Mutating a minibinder against an OGFr domain from Symbiodiniaceae

The target is the opioid growth factor receptor (OGFr) conserved domain-containing protein from Symbiodiniaceae, possibly just one domain of it.

Target sequence: MNDTVASSQLQSDCTCAAGMLRGFLRGEGPDSENRMLMDILRWGDMDMERVHNYVQWIFPTDEASMFNMDAPLMTPAVQEICRNDPVIQQNFDHILARFLSFLGLQMAENDGKFKVSRAKHFDTRVPDCWSSMFGMGRNHNWLRISRVLHCLGMIGKKAEQQALMQFLETMVSDFPDIRSAVPHWRGRAQEG

Starting binder: MKRRRRRFKFTLPDDSSPEQRKEFEELLAMYEALADNDEYGDILDELYFELASFPGAEAEEIEV

A model of the two together, with the target as the first chain:
């Protein structure tokens, strides 16, 4: 009962919202769309591409949403909870692995050092994730990558953040359109 | 209002480099293409944050 605080101040102090985000990241409660973390992790790539209201839940940040009032906020208190909760940390490993796979990537860990590389299925993910539209020079998944980099720094996964950033630098030669996104990615990888 | 759609006008200083202006305008075109559809909230947020991050950029909420 004492953990179920009144929700009258949900948006202004985020007390209920912080509890909801914590429960979601622990796999114990749903997001604002009544989805459990494991539901999202089990989605196929088509759902991961087409749905546009889950990334704020699996990679929360400290920037308040301008367009989605239900989006969670990674306050300093929530950041501390995430850094110190081994269940949340393990779930972020699963979240990151799944999202990298959606991008056609994989991450290997050896003795605390991480490396990102192209997975065997990388070529199937190029149309959705590594191509720009005609004349646009942009892909919305590159904005999602900015959010991933931002979140990883806040939750204490700096080594993983840096491994992802190092990999992204290598992609410019094969996919020159991503060059426009690289400065924004670098900025996010230096925060947090 | 909880369900009021928010719209923003973004501006970049006149003395921004041609490269920054080109990048800014590409992001702005993507924002304008998606801004009227509520289902793109997470993408619109990231577009807002990137547009606002350009040196000297300003974002002004406008009425819809």
């Amino acid at each position: 009962m004492n953990d179920t605080v009144a929700s009258s101040q949900l948006q202004s102090d985020c007390t209920c919202a912080a509890g909801m985000l914590r429960g979601f990241l622990r796999g114990e409660g749903p997001d604002s769309e009544n989805r459990m973390l494991m539901d999202i992790l089990r989605w196929g790539d088509m759902d991961m591409e087409r749905v546009h209201n889950y990334v704020q839940w699996i990679f929360p940040t400290d920037e308040a949403s301008m367009f989605n009032m239900d989006a969670p906020l990674m306050t300093p208190a929530v950041q501390e909870i995430c850094r110190n909760d081994p269940v949340i940390q393990q779930n972020f490993d699963h979240i990151l692995a799944r999202f990298l796979s959606f991008l056609g990537l994989q991450m290997a860990e050896n003795d605390g050092k991480f490396k990102v590389s192209r997975a065997k299925h990388f070529d199937t993910r190029v149309p959705d994730c590594w191509s720009s539209m005609f004349g646009m020079g942009r892909n919305h998944n590159w904005l999602r990558i900015s959010r991933v980099l931002h979140c990883l720094g806040m939750i204490g996964k700096k080594a993983e953040q840096q491994a992802l950033m190092q990999f992204l630098e290598t992609m410019v030669s094969d996919f020159p359109d991503i060059r426009s996104a690289v400065p924004h990615w670098r900025g996010r990888a230096q925060e947090g | 209002m909880k369900r009021r759609r928010r719209r923003f006008k973004f501006t970049l200083p006149d003395d921004s480099s041609p490269e920054q202006r080109k990048e800014f305008e590409e992001l702005l075109a993507m924002y304008e293409a998606l801004a009227d559809n509520d289902e793109y909230g997470d993408i619109l947020d990231e577009l807002y944050f990137e547009l606002a991050s350009f040196p000297g950029a300003e974002a002004e909420e406008i009425e819809v």

All structures and binding outcomes here are computed predictions, and none has been measured.

The first round makes E26M and F54T. Binder Glu26, in the first helix, grazes target Met136, while Phe54, in a loop, rests on target His184. The variant ranks lower than the starting design, which remains the reference. Met26 lies against target Met136, Gly137 and Arg138, but Thr54 finds no steady partner and binder Leu27 leaves Arg138. These losses may outweigh the methionine's added packing.

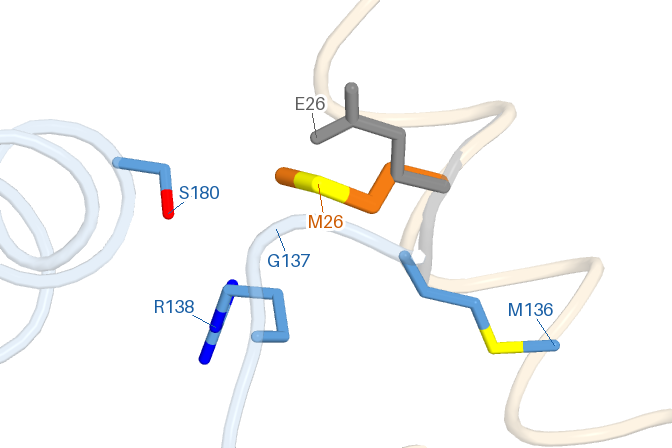
E26M near target Met136, Gly137 and Arg138, with the old side chain gray, the new one orange and target residues blue. Here and below, any dashes link polar atoms that lie close in one sampled model; some don't hold up in repeat predictions, and the text doesn't count them.

Round 2 tries D45A and L47M in the second helix. Asp45 hydrogen bonds to target Gln56, Ser65 and the backbone of Met66 and Phe67, and Leu47 touches target Leu143. This is expected to be a much weaker binder. Met47 keeps its contact, but Ala45 cannot replace the carboxylate's hydrogen bonds, and binder Arg6 loses its bond to Met66. The missing network is the likelier cause.

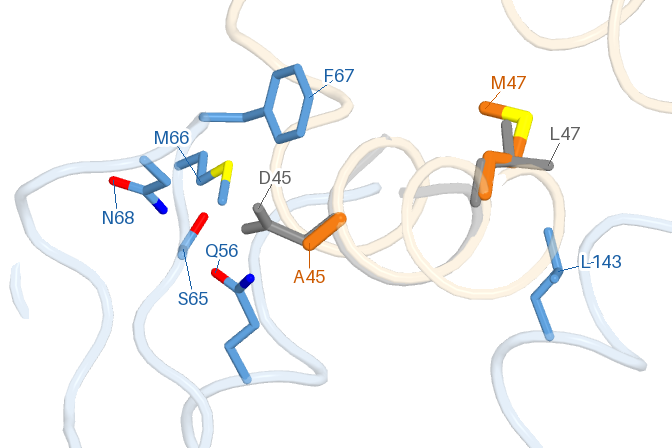
D45A and L47M with target Gln56, Ser65, Met66, Phe67 and Leu143.

Round 3 combines D42S and E50L, also in the second helix. Asp42 contacts target His52 and Gln56. Glu50 forms a salt bridge with target Arg138, hydrogen bonds to Ser146 and lies against Leu143 and His184. The pair is expected to reduce affinity sharply. No reliable bound structure emerges, and the loss of either acid could be responsible.

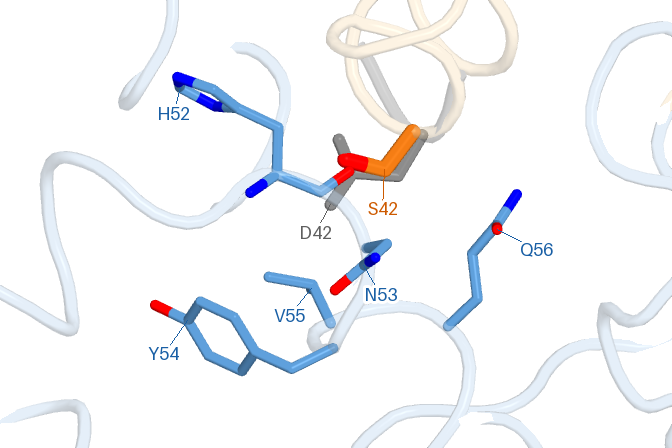
D42S laid onto the earlier design's pose, beside target His52 through Gln56.

In round 4 the mutations are K2R and L27F. Lys2, near the binder's N terminus, has no steady contact, and Leu27, in the first helix, leans on target Arg138. The result is a poorer predicted binder. Arg2 stays free, while Phe27 reaches target Arg138, Leu143 and His184. Binder Glu26, Met30 and Glu50 gain contacts, though Glu50 leaves Leu143. The ring may crowd this site, but the contacts offer no clear explanation.

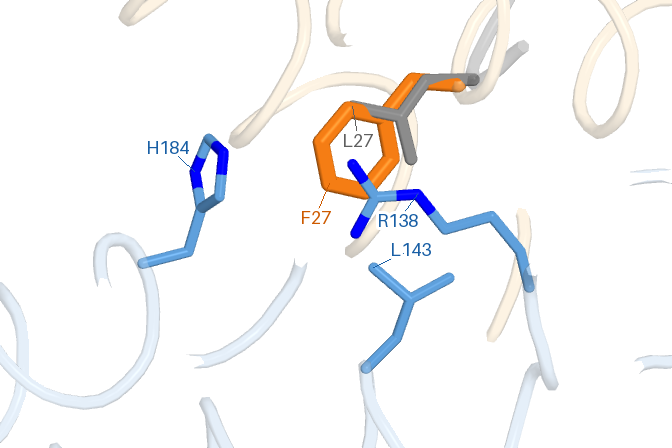
L27F among target Arg138, Leu143 and His184.

Round 5 brings F8Y, D42I and L44I. Phe8, on a binder strand, sits against target Met66 and Phe67. Leu44 also touches Phe67, and Asp42 meets target His52 and Gln56. The variant ranks far lower, and its placement on the target is uncertain. Isoleucine may be a poor match for the polar surroundings of position 42, although the three effects cannot be separated.

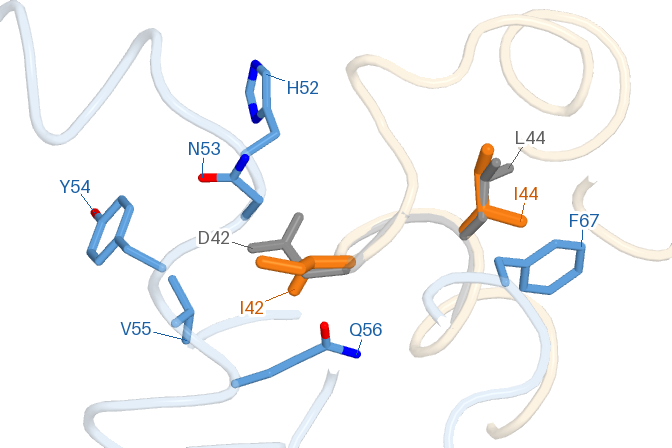
D42I and L44I laid onto the earlier design's pose, near target His52, Gln56 and Phe67.

Round 6 tests K2R, E26V and I43Y. Lys2 has no regular partner, Glu26 brushes target Met136, and Ile43, in the second helix, touches target His52 and His140. Together they are expected to hurt. Arg2 again finds nothing, Val26 meets target Arg138, and Tyr43 keeps both histidines. The contacts leave the drop unexplained, though tyrosine adds bulk without gaining a partner.

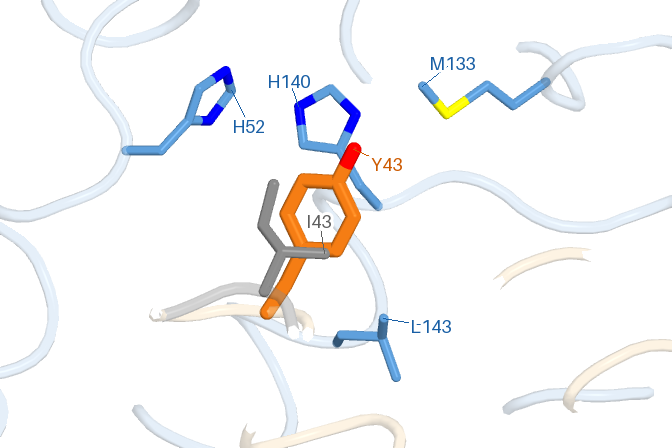
I43Y near target His52 and His140.

Round 7 makes E23S, Y48K and E50D. Glu23, in the first helix, skims target Arg138 and Ser180, Tyr48 covers target Met66 and Phe67, and Glu50 bridges to Arg138. Predicted affinity falls steeply, and no dependable complex is modelled. Lysine puts a charge against a hydrophobic patch, and aspartate may be too short for Glu50's bonds, so there is more than one plausible cause.

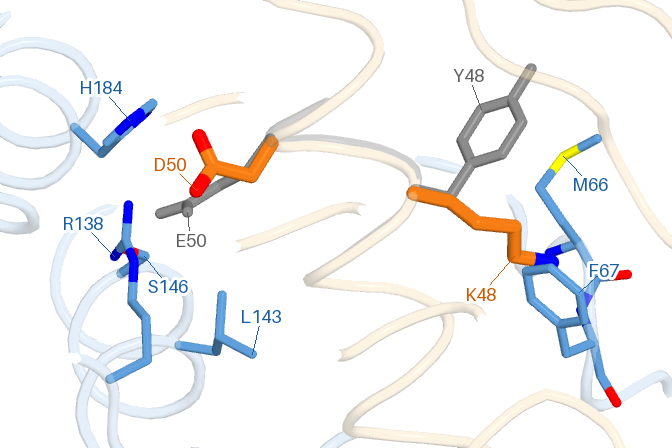
E50D and Y48K laid onto the earlier design's pose, with target Met66, Phe67, Arg138 and Ser146.

Round 8 pairs S53I with F54M. Ser53, at the end of the second helix, just reaches target His184, and Phe54 packs on the same residue. The outcome is a far poorer predicted binder. Neither new side chain holds a steady target contact. Losing touch with His184 may contribute, but it hardly explains so large a drop.

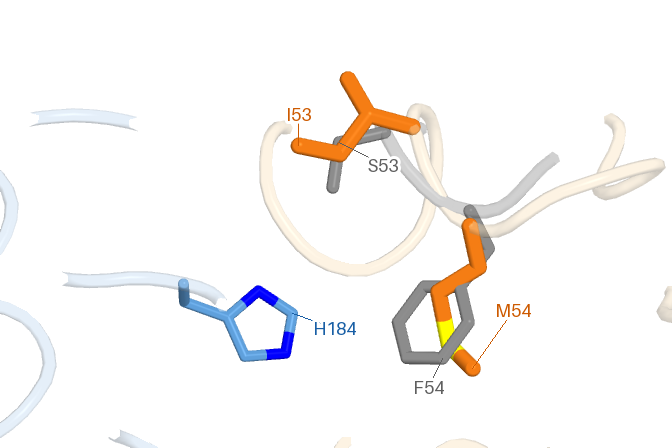
F54M and S53I beside target His184.

Round 9 introduces K2P, Y40T and E50F. Lys2 is free, Tyr40, in the loop between the helices, touches target His52, and Glu50 bonds to target Arg138 and Ser146. The set is expected to hurt greatly, and it yields no trustworthy binding geometry. Leucine, aspartate and phenylalanine at position 50 have all accompanied large losses. This suggests that glutamate's charge and reach both matter, though none was tested alone.

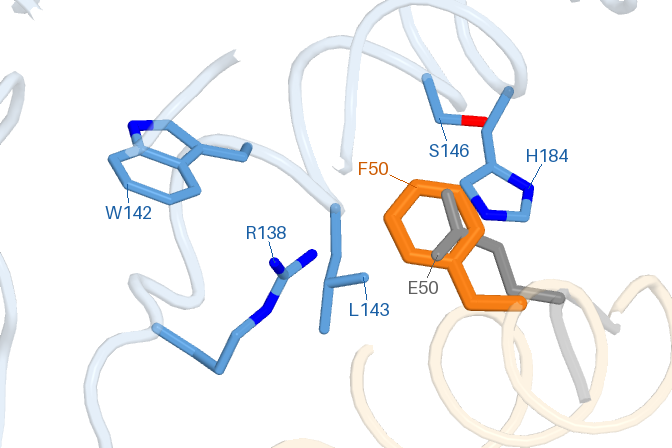
E50F among target Arg138, Leu143, Ser146 and His184.

Round 10 tries E23D and F49I. Glu23 only skims target Arg138 and Ser180, and Phe49, in the second helix, lies against target Glu63. The variant is expected to be a stronger binder and becomes the reference. Asp23 forms a salt bridge and a backbone hydrogen bond with Arg138, and also bonds to target His184. Binder Glu26 gains its own bridge to Arg138, Ile49 keeps Glu63, and Tyr48 slips off target Phe67. The shorter acid probably fits better here, although F49I may share the credit.

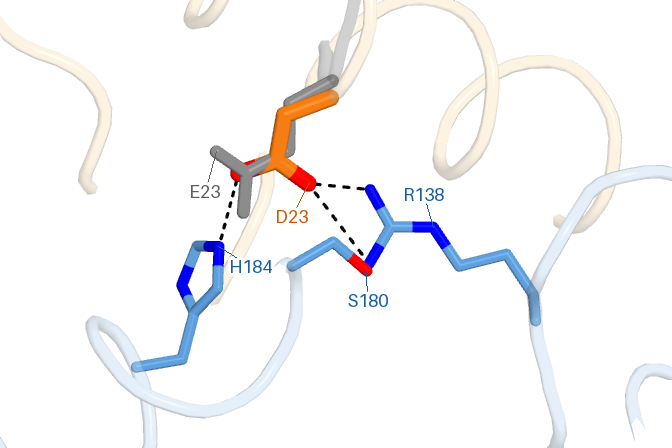
E23D with target Arg138, Ser180 and His184.

Round 11 applies F8Y and D42Q to this reference, where Phe8 touches target Met66 and Phe67, and Asp42 touches target His52, Asn53 and Gln56. It ranks much lower. Gln42 adds hydrogen bonds to the backbone of target Tyr54 and Val55, and binder Tyr48 regains Phe67, but Tyr8 loses Met66. The new bonds may not make up for the missing charge, or the hydroxyl on Tyr8 may suit the hydrophobic patch badly.

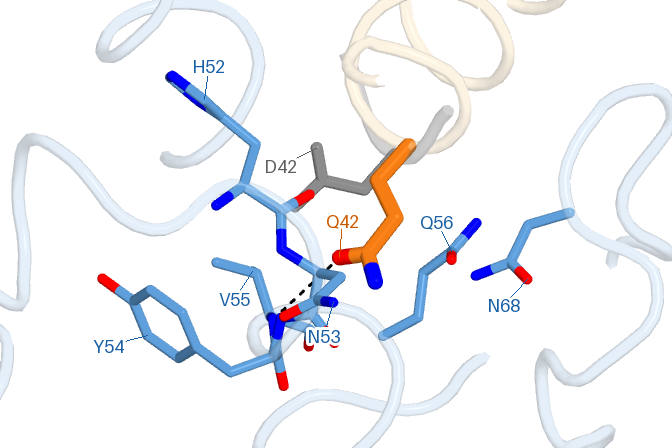
D42Q beside target His52 through Gln56.

Round 12 makes M30K and E46Q. Met30, in the first helix, nestles against target Arg138, Asn139 and His140. Glu46, in the second, touches target Leu143 and forms a salt bridge with Arg147. This is expected to be a far weaker binder, with no convincing bound arrangement. Both mutations make the binder more positive opposite target arginines, which probably works against it.

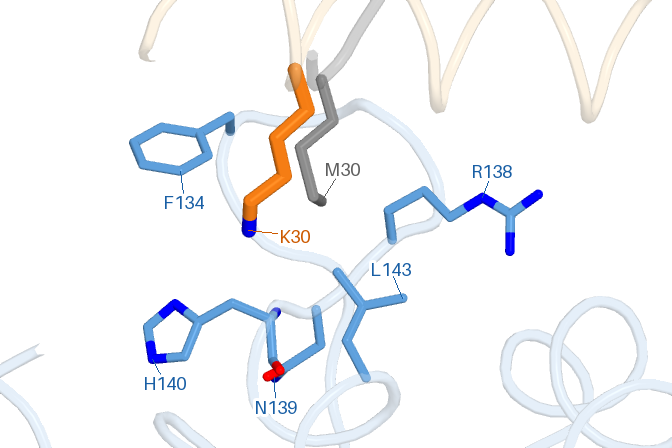
M30K near target Arg138, Asn139 and His140.

Round 13 combines A35V and D42E. Ala35, in the first helix, has no steady target contact, and Asp42 sits against target His52, Asn53 and Gln56. The pair is expected to enhance affinity, and both mutations join the reference. Glu42 hydrogen bonds to the backbone of target Asn53, Tyr54 and Val55 and forms a salt bridge with Arg144, while binder Glu39 now meets His52. Val35 stays off the target, so the longer acid is the likelier contributor. Glutamine had similar reach, which hints that charge matters too.

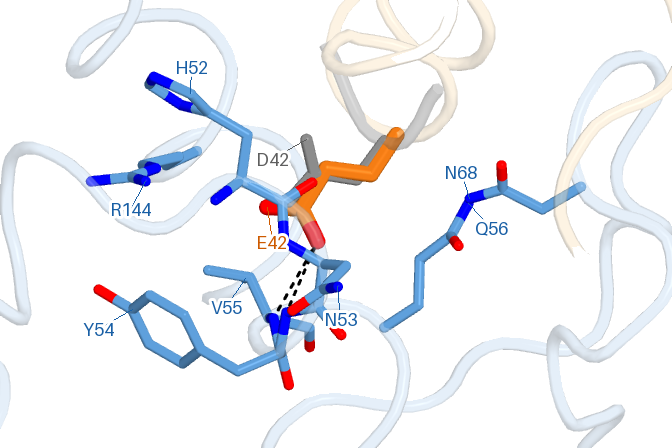
D42E with target His52 through Gln56 and Arg144.

Round 14 tests D23Q, E42V and E46N. Asp23 pairs with target Arg138, Glu42 with Arg144 and the backbone around Tyr54, and Glu46 with Arg147. The variant ranks far below the reference and cannot be placed on the target with confidence. Removing three salt bridges at once is a likely reason, but their individual worth stays unknown.

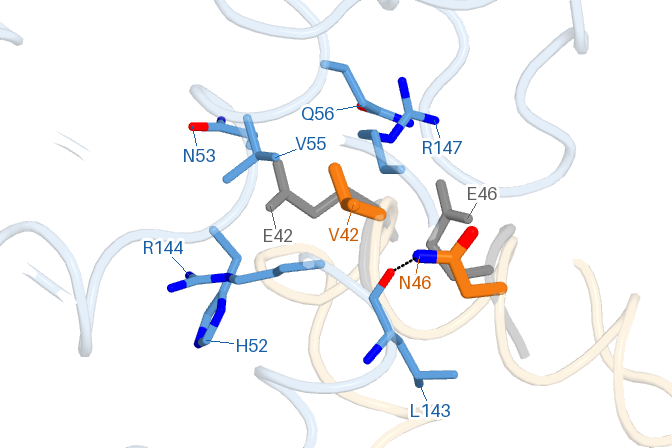
E42V and E46N near target His52, Gln56, Arg144 and Arg147.

Round 15 brings Q20E, F54I and E63P. Binder Gln20, in the first helix, and binder Glu63, near the C terminus, have no steady contacts, while Phe54 rests on target His184. The result is a better predicted binder, and all three are carried forward. Glu20 and Pro63 remain unengaged, and Ile54 only brushes His184, so an aromatic ring there seems dispensable. Binder Met1 gains target Glu33 and Asn68, and Asp23 settles against His184, while Asp23 and Glu42 each lose a hydrogen bond involving backbone. The mutated residues' own contacts do not account for the gain.

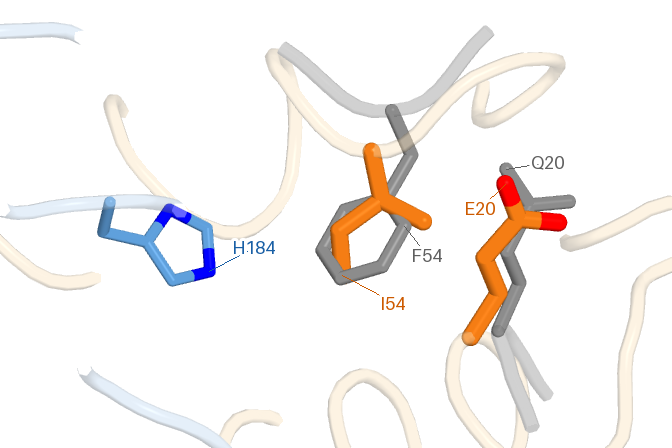
F54I and Q20E, with target His184.

Round 16 makes D23E and L47I. Asp23 engages target Arg138 and His184, and Leu47 touches target Leu143. The changes are expected to reduce affinity. Ile47 keeps Leu143 and Glu23 keeps His184, but the salt bridge from position 23 to Arg138 disappears. Binder Glu26 and Glu39 also lose hydrogen bonds, to target Ser180 and His52 respectively. As in round 10, aspartate appears to have the more suitable length.

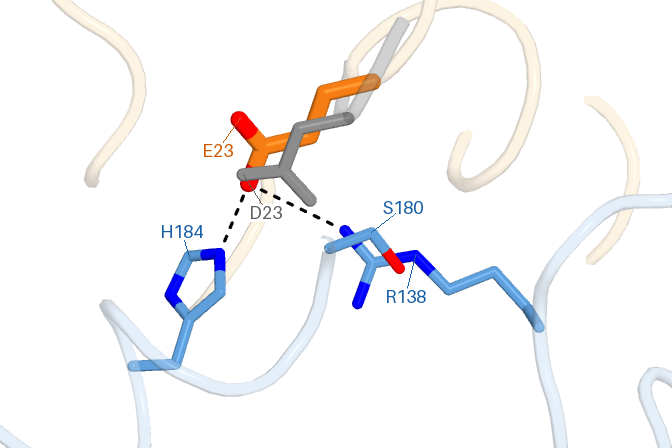
D23E with target Arg138, Ser180 and His184.

The best design is the one from round 15, carrying Q20E, E23D, A35V, D42E, F49I, F54I and E63P. It ranks far higher than the starting design, and its interface is predicted with confidence.

Final binder: MKRRRRRFKFTLPDDSSPEERKDFEELLAMYEALVDNDEYGEILDELYIELASIPGAEAEEIPV

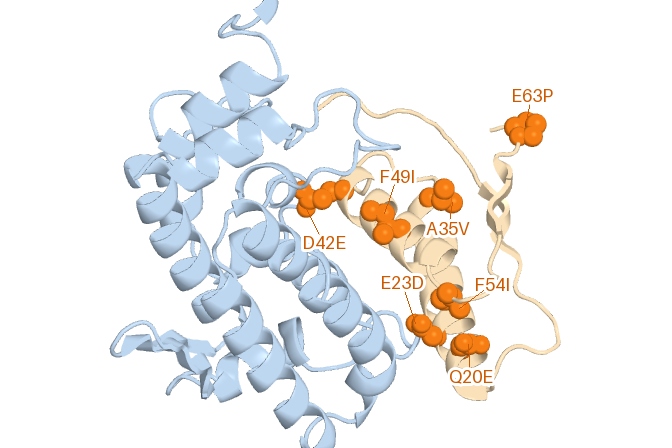
The final complex, with the target pale blue, the binder pale orange and the side chains that differ from the start as orange spheres.

Against this target, the predictions favor acidic side chains of well-matched length. Binder Asp23, Glu26 and Glu50 surround target Arg138, and Glu46 pairs with target Arg147. Binder Glu42 reaches the target backbone from Tyr54 to Gln56, while Asp45 bonds to target Gln56, Ser65, Met66 and Phe67. The preference appears to be for the short acid at 23 and the long one at 42 and 50.

Nonpolar packing supports these bonds. Binder Phe8, Leu44 and Tyr48 cover target Met66 and Phe67, Leu27 and Met30 lie against target Arg138, Ile43 meets target His52 and His140, and Leu47 meets target Leu143. The binder's N-terminal residues add backbone hydrogen bonds along target Phe67 to Asp70.

The predictions argue against neutralizing the interface acids, placing lysine at 30 or 48, putting tyrosine at 8, or adding aromatic bulk at 27 or 43. Since every round changes several residues together, each of these preferences is an inference.